# Substitutions in a minibinder against KhpA

The target is the RNA-binding protein KhpA from Clostridia.

Target sequence: MKEFVEYLVKRLVKYPDEVSVDVRPDGEDGETIYVKVAESDVGKVIGRQGKIIMSMRTLVKAAATKQGKKYSVEIADGKSGKA

Starting binder: SVPALLAEMDRLERVANRRMRIIRRKRKAGLVSAAAFAIGKAAHKFISDLLEDAREEMKKMSEADRRTYGTIVIQVVQKVARMMENVIKAPPNQ

The predicted pose of the binder on its target:
Amino acid sequence: MKEFVEYLVKRLVKYPDEVSVDVRPDGEDGETIYVKVAESDVGKVIGRQGKIIMSMRTLVKAAATKQGKKYSVEIADGKSGKA
Amino acid sequence: SVPALLAEMDRLERVANRRMRIIRRKRKAGLVSAAAFAIGKAAHKFISDLLEDAREEMKKMSEADRRTYGTIVIQVVQKVARMMENVIKAPPNQ
Repeated sequence: MKEFVEYLVKRLVKYPDEVSVDVRPDGEDGETIYVKVAESDVGKVIGRQGKIIMSMRTLVKAAATKQGKKYSVEIADGKSGKA
Repeated sequence: SVPALLAEMDRLERVANRRMRIIRRKRKAGLVSAAAFAIGKAAHKFISDLLEDAREEMKKMSEADRRTYGTIVIQVVQKVARMMENVIKAPPNQ
């Protein structure tokens, strides 16, 4: 799952070398995927009206459920709301 | 060329829509598990949202940026579209 999210994000941004993906436990059977990108790339990951990040979360959640896990995706930079 | 990239994006969207119709039909017939159906549906939504967003973003780009971005978008769509194909090919329980 981490590698898939990393692939998607790296393809969508201008500075793929600044992308980092970190997975942390979140509850008893869940994980949260934290995505960090260059500040100028935050809007590209979020997409217009947040559609890209929301559809990515839905896709990750669906794939994880088939494996019996719960995944969330979060952008680690708090400036995402200003894009 | 940018017109060729936009045409390919339209073609990929039509293919994704057709695959979603197949997946829905198979789900109704009991040939696709609930988990696999959720993956197919989510992949279709991601492709649709990405293509819509990409068309809007490309309107505001230089021609050089449109060529680069459009090529990347097509590659991402093709990668995610394989998830839909895998759902169609998978046996009902995996």

Every structure and outcome here is a computed prediction, and none has been tested by experiment.

## 1. D53F

The starting binder is our first parent sequence. Its D53, in helix 2, hydrogen-bonds to the backbone of target R48 and rests against R48 and I52. Following D53F, how does binding compare?

Prediction: It binds better than the parent sequence.

F53 gives up the hydrogen bond and lies against target K44, G47 and I52. Covering this patch with a flat ring probably repays the loss. D53F is carried forward.

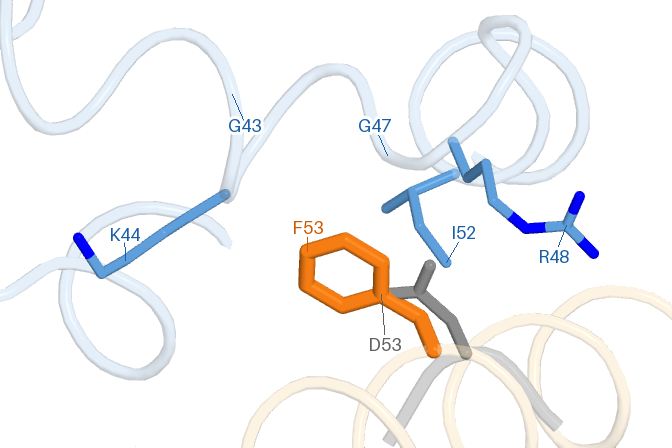
D53F, with the old side chain gray, the new one orange, and target G43, K44, G47, R48 and I52 blue. The close-ups each come from a single predicted structure, whose polar contacts are dashed; only those that persist from model to model count as bonds in the text.

## 2. K79I

Binder K79, in helix 3, lies against target F4 and Y7. Is the K79I candidate predicted to bind more strongly?

Prediction: No, it appears to bind far more weakly.

I79 touches only Y7, and binder F46 loses target L8. A short, branched side chain may lack lysine's reach across these rings. K79 stays.

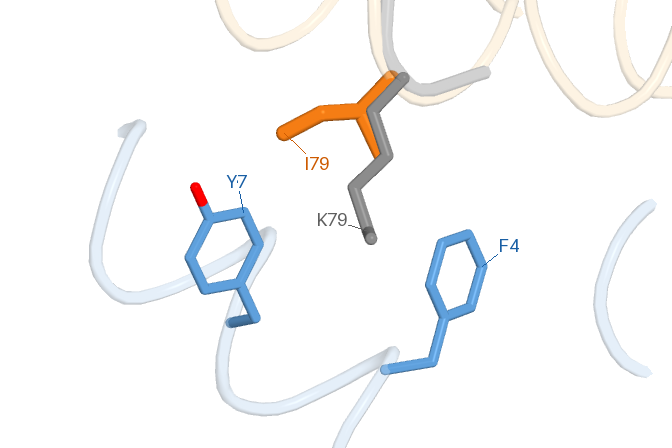
K79I beside target F4 and Y7.

## 3. A36N

Binder A36, in helix 2, makes no lasting contact with the target. Does A36N make a weaker or stronger partner?

Prediction: Stronger, it appears.

N36 hydrogen-bonds to target K66, which alanine's methyl group cannot do, and this likely explains the gain. A36N joins D53F in the parent sequence.

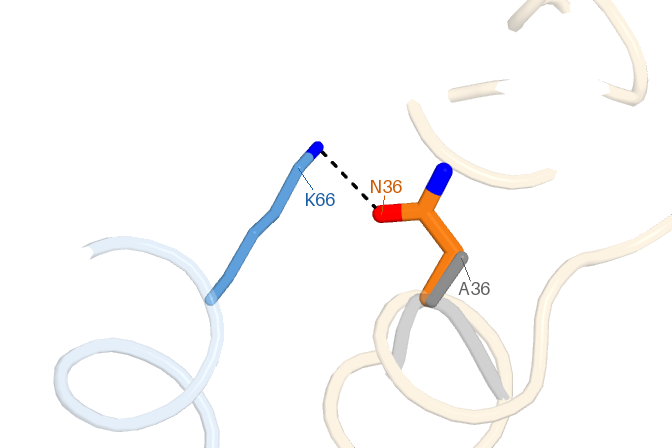
A36N beside target K66.

## 4. I39M

Binder I39, in helix 2, sits against target A62, A63 and K66. In brief, what is the expected effect of I39M?

Prediction: It is expected to diminish binding.

M39 keeps A63 and K66 but loses A62, while binder A35 and K79 lose target K66 and F4, respectively. Flexible methionine may fit less snugly over the small alanines. I39 stays.

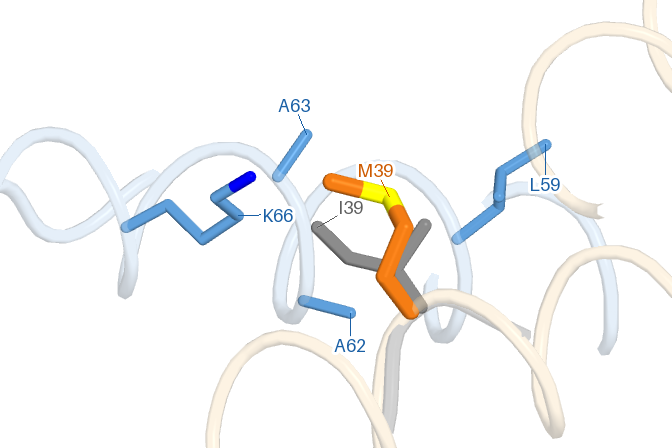
I39M beside target L59, A62, A63 and K66.

## 5. F53N

Binder F53 covers target K44, G47 and I52. Does F53N lose or gain affinity relative to the parent sequence?

Prediction: Neither; computed affinity is about the same.

N53 touches I52 and hydrogen-bonds to the backbone of target R48, while binder L50 and K79 lose target L12 and F4, respectively. The bond may compensate for the ring. Aspartate makes it too, yet trails phenylalanine, perhaps because burying a charge is costly. F53 stays.

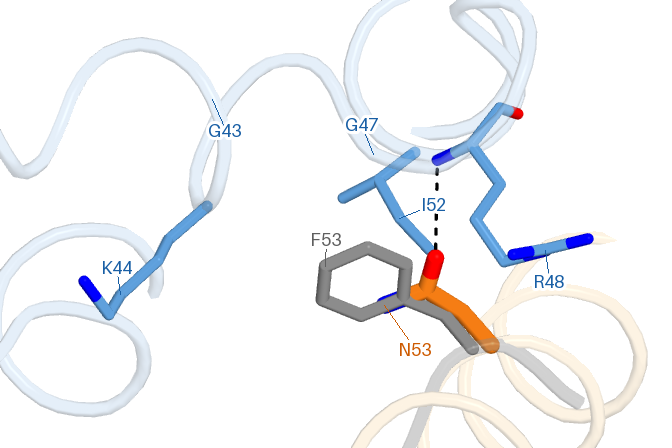
F53N beside target K44, G47, R48 and I52.

## 6. A42I

Binder A42, in helix 2, nestles against target T58 and L59. If we can afford only candidates that improve binding, does A42I qualify?

Prediction: It does not; modelled binding falls sharply.

The candidate cannot be placed reliably on the target, so its contacts are unknown. Isoleucine plausibly crowds a spot where the helices approach closely. A42 stays.

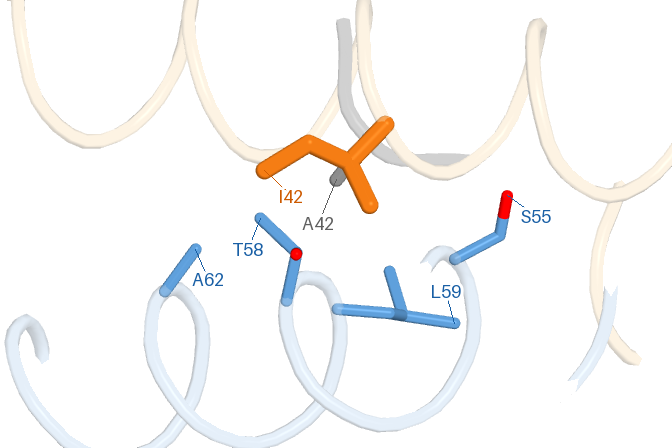
A42I with target S55, T58, L59 and A62.

## 7. M83F

Binder M83, in helix 3, meets target F4 and L59. Following M83F, how does the candidate compare with the parent sequence?

Prediction: It binds comparably.

F83 meets the same residues, although binder K79 loses target F4. This hydrophobic patch seems to accept either a flexible chain or a ring. M83 stays.

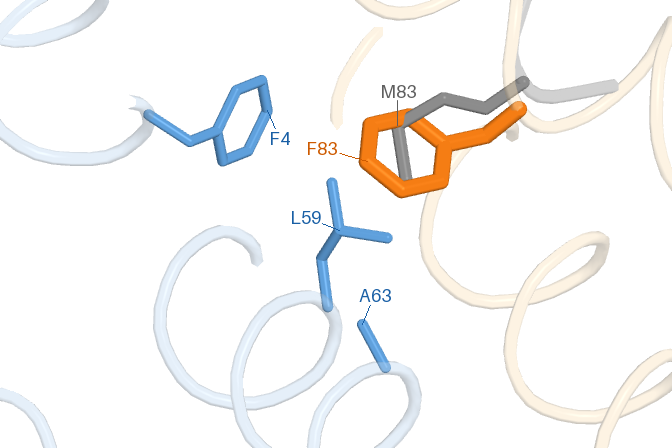
M83F beside target F4, L59 and A63.

## 8. N36Y

Binder N36 hydrogen-bonds to target K66. Is N36Y predicted to strengthen binding?

Prediction: No, binding appears weaker.

Y36 leans on K66 without the hydrogen bond, and binder A35 loses its own contact with that lysine. Bulk seems a poor replacement for a well-placed polar group. N36 stays.

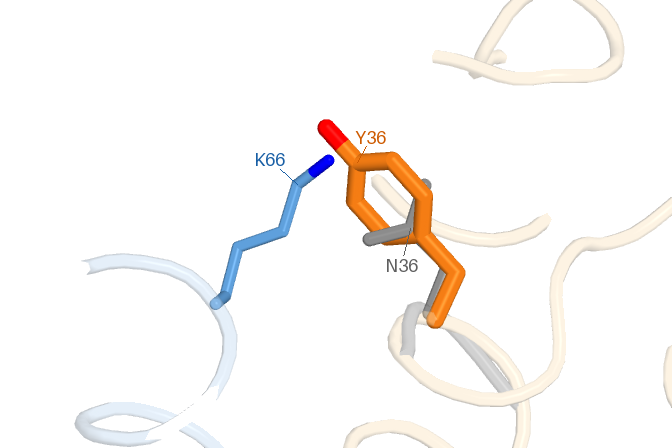
N36Y beside target K66.

## 9. K79M

Return to binder K79, alongside target F4 and Y7. Is the K79M candidate a weaker or stronger partner?

Prediction: Weaker, it appears.

M79 keeps both rings and adds target L8, so the contacts do not explain the decline. Methionine and isoleucine both remove the positive charge, suggesting that it matters, while methionine's reach may soften the loss. K79 stays.

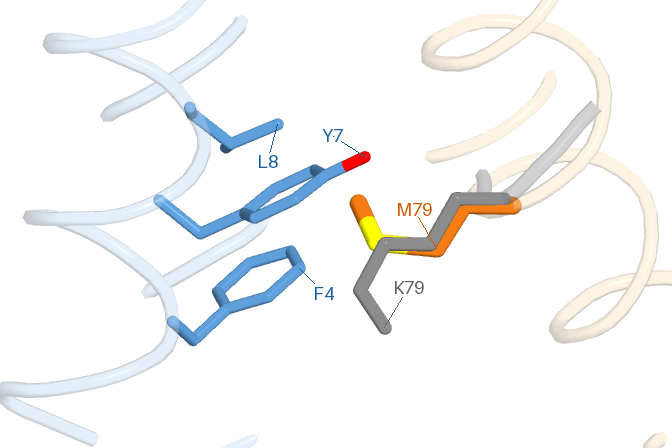
K79M beside target F4, Y7 and L8.

## 10. P3E

Binder P3, early in helix 1, has no persistent partner on the target. What effect should we expect from P3E?

Prediction: Essentially no effect on binding is expected.

E3 does not engage the target either, so the position is probably too remote to matter. P3 stays.

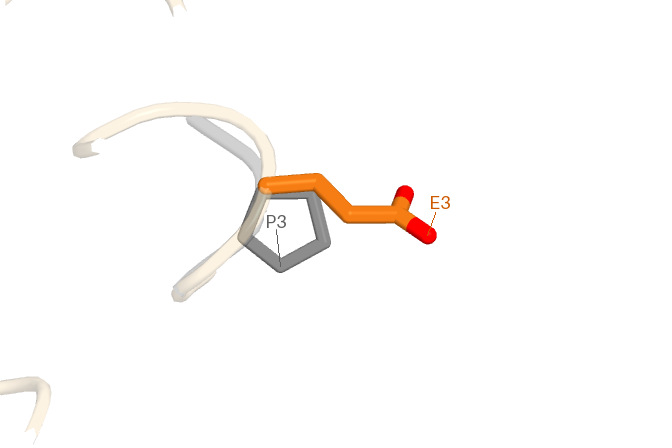
P3E, with no target residue near enough to draw.

## 11. Q75Y

Binder Q75, in helix 3, hydrogen-bonds to target R11. Does Q75Y lose or gain affinity?

Prediction: It loses modelled affinity.

Y75 forfeits the bond and only grazes target Y7. Glutamine's amide oxygen is a good acceptor for arginine, and the ring apparently offers little in exchange. Q75 stays.

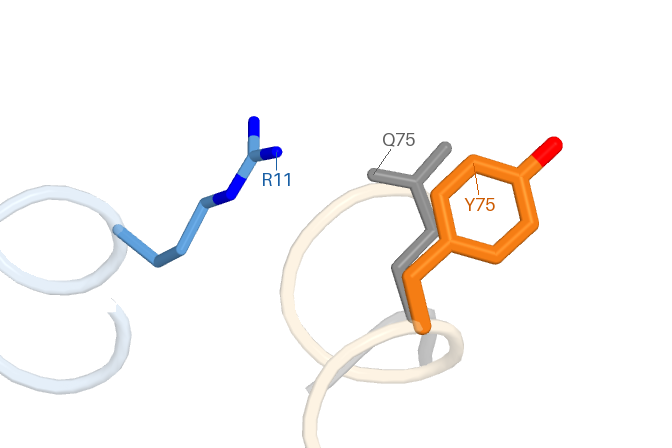
Q75Y beside target R11.

## 12. F46H

Binder F46, in helix 2, sits among target L8, S55, M56 and L59. If only improved binding earns a place, does F46H qualify?

Prediction: It does not; computed binding drops steeply.

H46 keeps S55, M56 and L59 and even hydrogen-bonds to S55, but loses L8. The bond probably cannot pay for putting a smaller, polar ring in such oily surroundings. F46 stays.

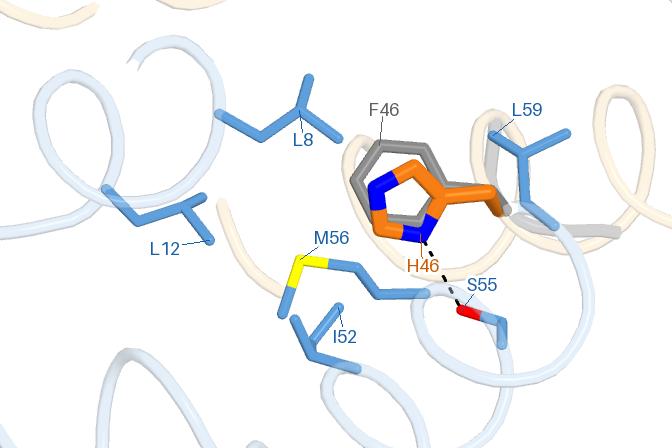
F46H among target L8, L12, I52, S55, M56 and L59.

## 13. N36Q

The amide of binder N36 bonds to target K66, and N36Q lengthens the side chain by one carbon. How does binding compare with the parent sequence?

Prediction: The candidate binds worse.

Q36 merely brushes K66. Taken with alanine and tyrosine, this suggests that the hydrogen bond needs an acceptor at asparagine's particular reach. N36 stays.

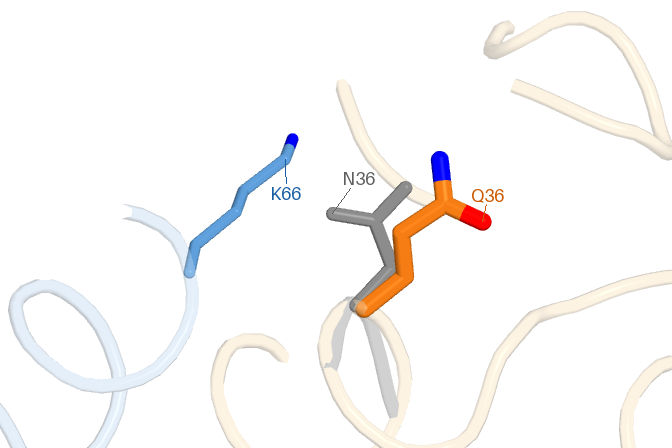
N36Q beside target K66.

## 14. F53L

Consider again binder F53, spread over target K44, G47 and I52. Is the F53L candidate predicted to bind more strongly?

Prediction: No, it appears to bind more weakly.

L53 reaches only I52, which binder L50 now loses. Leucine offers neither phenylalanine's coverage nor asparagine's hydrogen bond, so hydrophobicity alone seems insufficient. F53 stays.

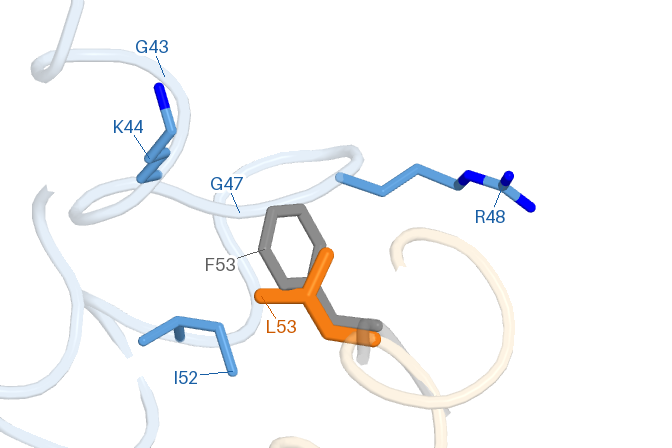
F53L beside target K44, G47, R48 and I52.

## 15. L50E

Binder L50, in helix 2, presses against target L12 and I52. Does L50E make a weaker or stronger partner?

Prediction: Much weaker, it appears.

No dependable bound arrangement emerges. A likely cause is the cost of stripping water from a carboxylate to set it against nonpolar side chains. L50 stays.

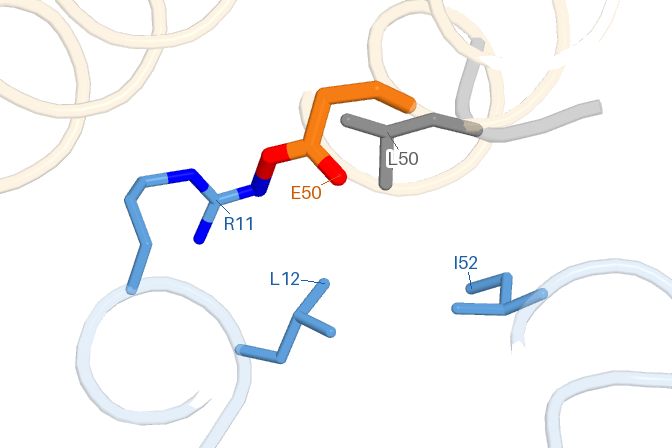
L50E with target R11, L12 and I52.

## 16. I72G

Binder I72, in helix 3, rests on target R11. What is the expected effect of I72G?

Prediction: It is expected to enhance binding.

G72 hardly reaches R11, but other contacts form. Binder D65 makes a salt bridge with target K14, and binder Y69 settles against target L12 and K44. Meanwhile binder D49 loosens from target K51. Glycine usually destabilizes helices, but removing bulk here may let this end of helix 3 sit closer to the target. I72G joins the parent sequence.

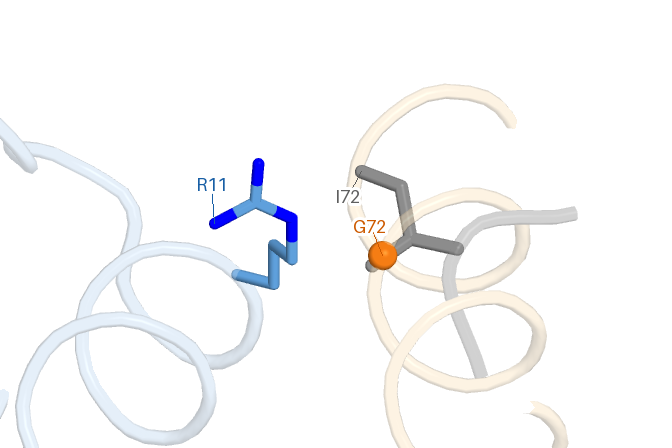
I72G beside target R11.

## 17. D49N

Binder D49, in helix 2, now only skims target K51, I52 and S55. Does D49N lose or gain affinity?

Prediction: Neither; modelled affinity holds about level.

N49 lies against K51 and hydrogen-bonds to its backbone and to S55. However, binder F46 loses target L8, binder L50 loses target I52, and binder E52 loses its salt bridge to target K51. These changes may cancel. D49 stays.

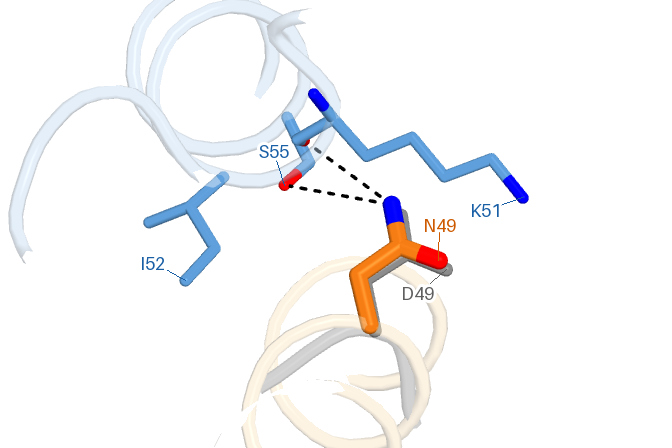
D49N beside target K51, I52 and S55.

## 18. I39L

Binder I39 still contacts target A62, A63 and K66. On a budget reserved for stronger binders, does I39L qualify?

Prediction: It does not; computed binding is flat.

L39 keeps A62 and A63, while both it and binder A35 lose K66. Since methionine loses A62 and fares worse, covering that alanine may matter more than touching the lysine. I39 stays.

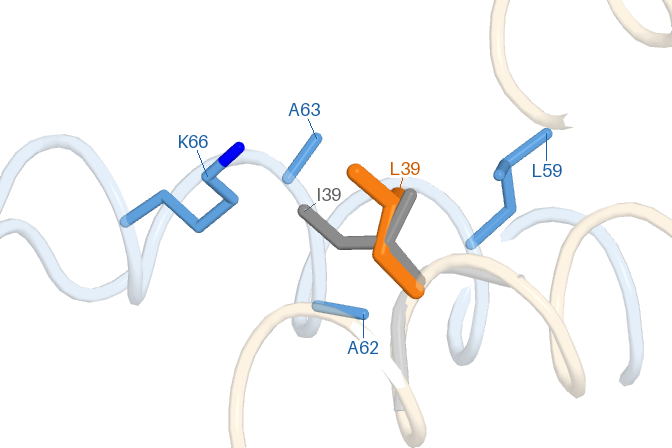
I39L beside target L59, A62, A63 and K66.

## What does KhpA want from a binder?

The best candidate overall carries A36N, D53F and I72G, and is predicted to bind far better than the start, with a confidently modelled interface.

Final binder: SVPALLAEMDRLERVANRRMRIIRRKRKAGLVSAANFAIGKAAHKFISDLLEFAREEMKKMSEADRRTYGTGVIQVVQKVARMMENVIKAPPNQ

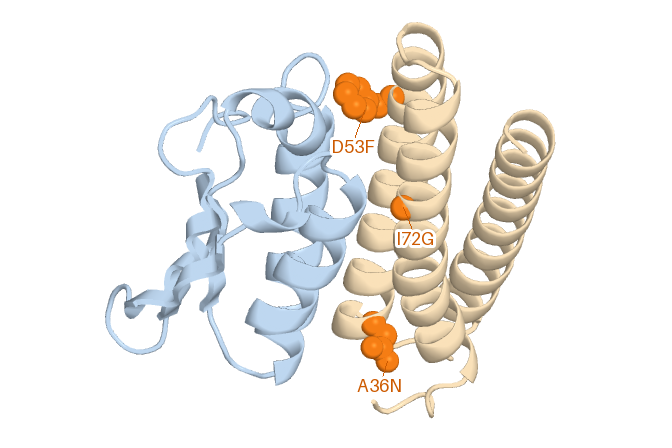
The final complex, with the target pale blue, the binder pale orange, and the substitutions A36N, D53F and I72G marked by orange spheres.

The predictions favor a nonpolar core on binder helix 2: a small A42 against target T58 and L59, an aromatic F46 among target L8, M56 and L59, and L50 against target L12 and I52. On one side, binder position 39 takes isoleucine or leucine over target A62, and position 36 prefers asparagine for bonding to target K66. On the other, binder position 53 does well with phenylalanine, or comparably with asparagine bonding to the backbone of target R48.

On binder helix 3, they favor glutamine at 75 for target R11, lysine at 79 along target F4 and Y7, and methionine or phenylalanine at 83 for target F4 and L59. Glycine beats isoleucine at 72, apparently by letting binder D65 and Y69 engage.

The largest predicted penalties come from bulk at binder position 42, a polar ring at 46, a negative charge at 50 and a short, branched side chain at 79. The predictions also disfavor giving up the hydrogen bonds at 36 and 75, placing methionine at 39 or 79, and placing leucine at 53.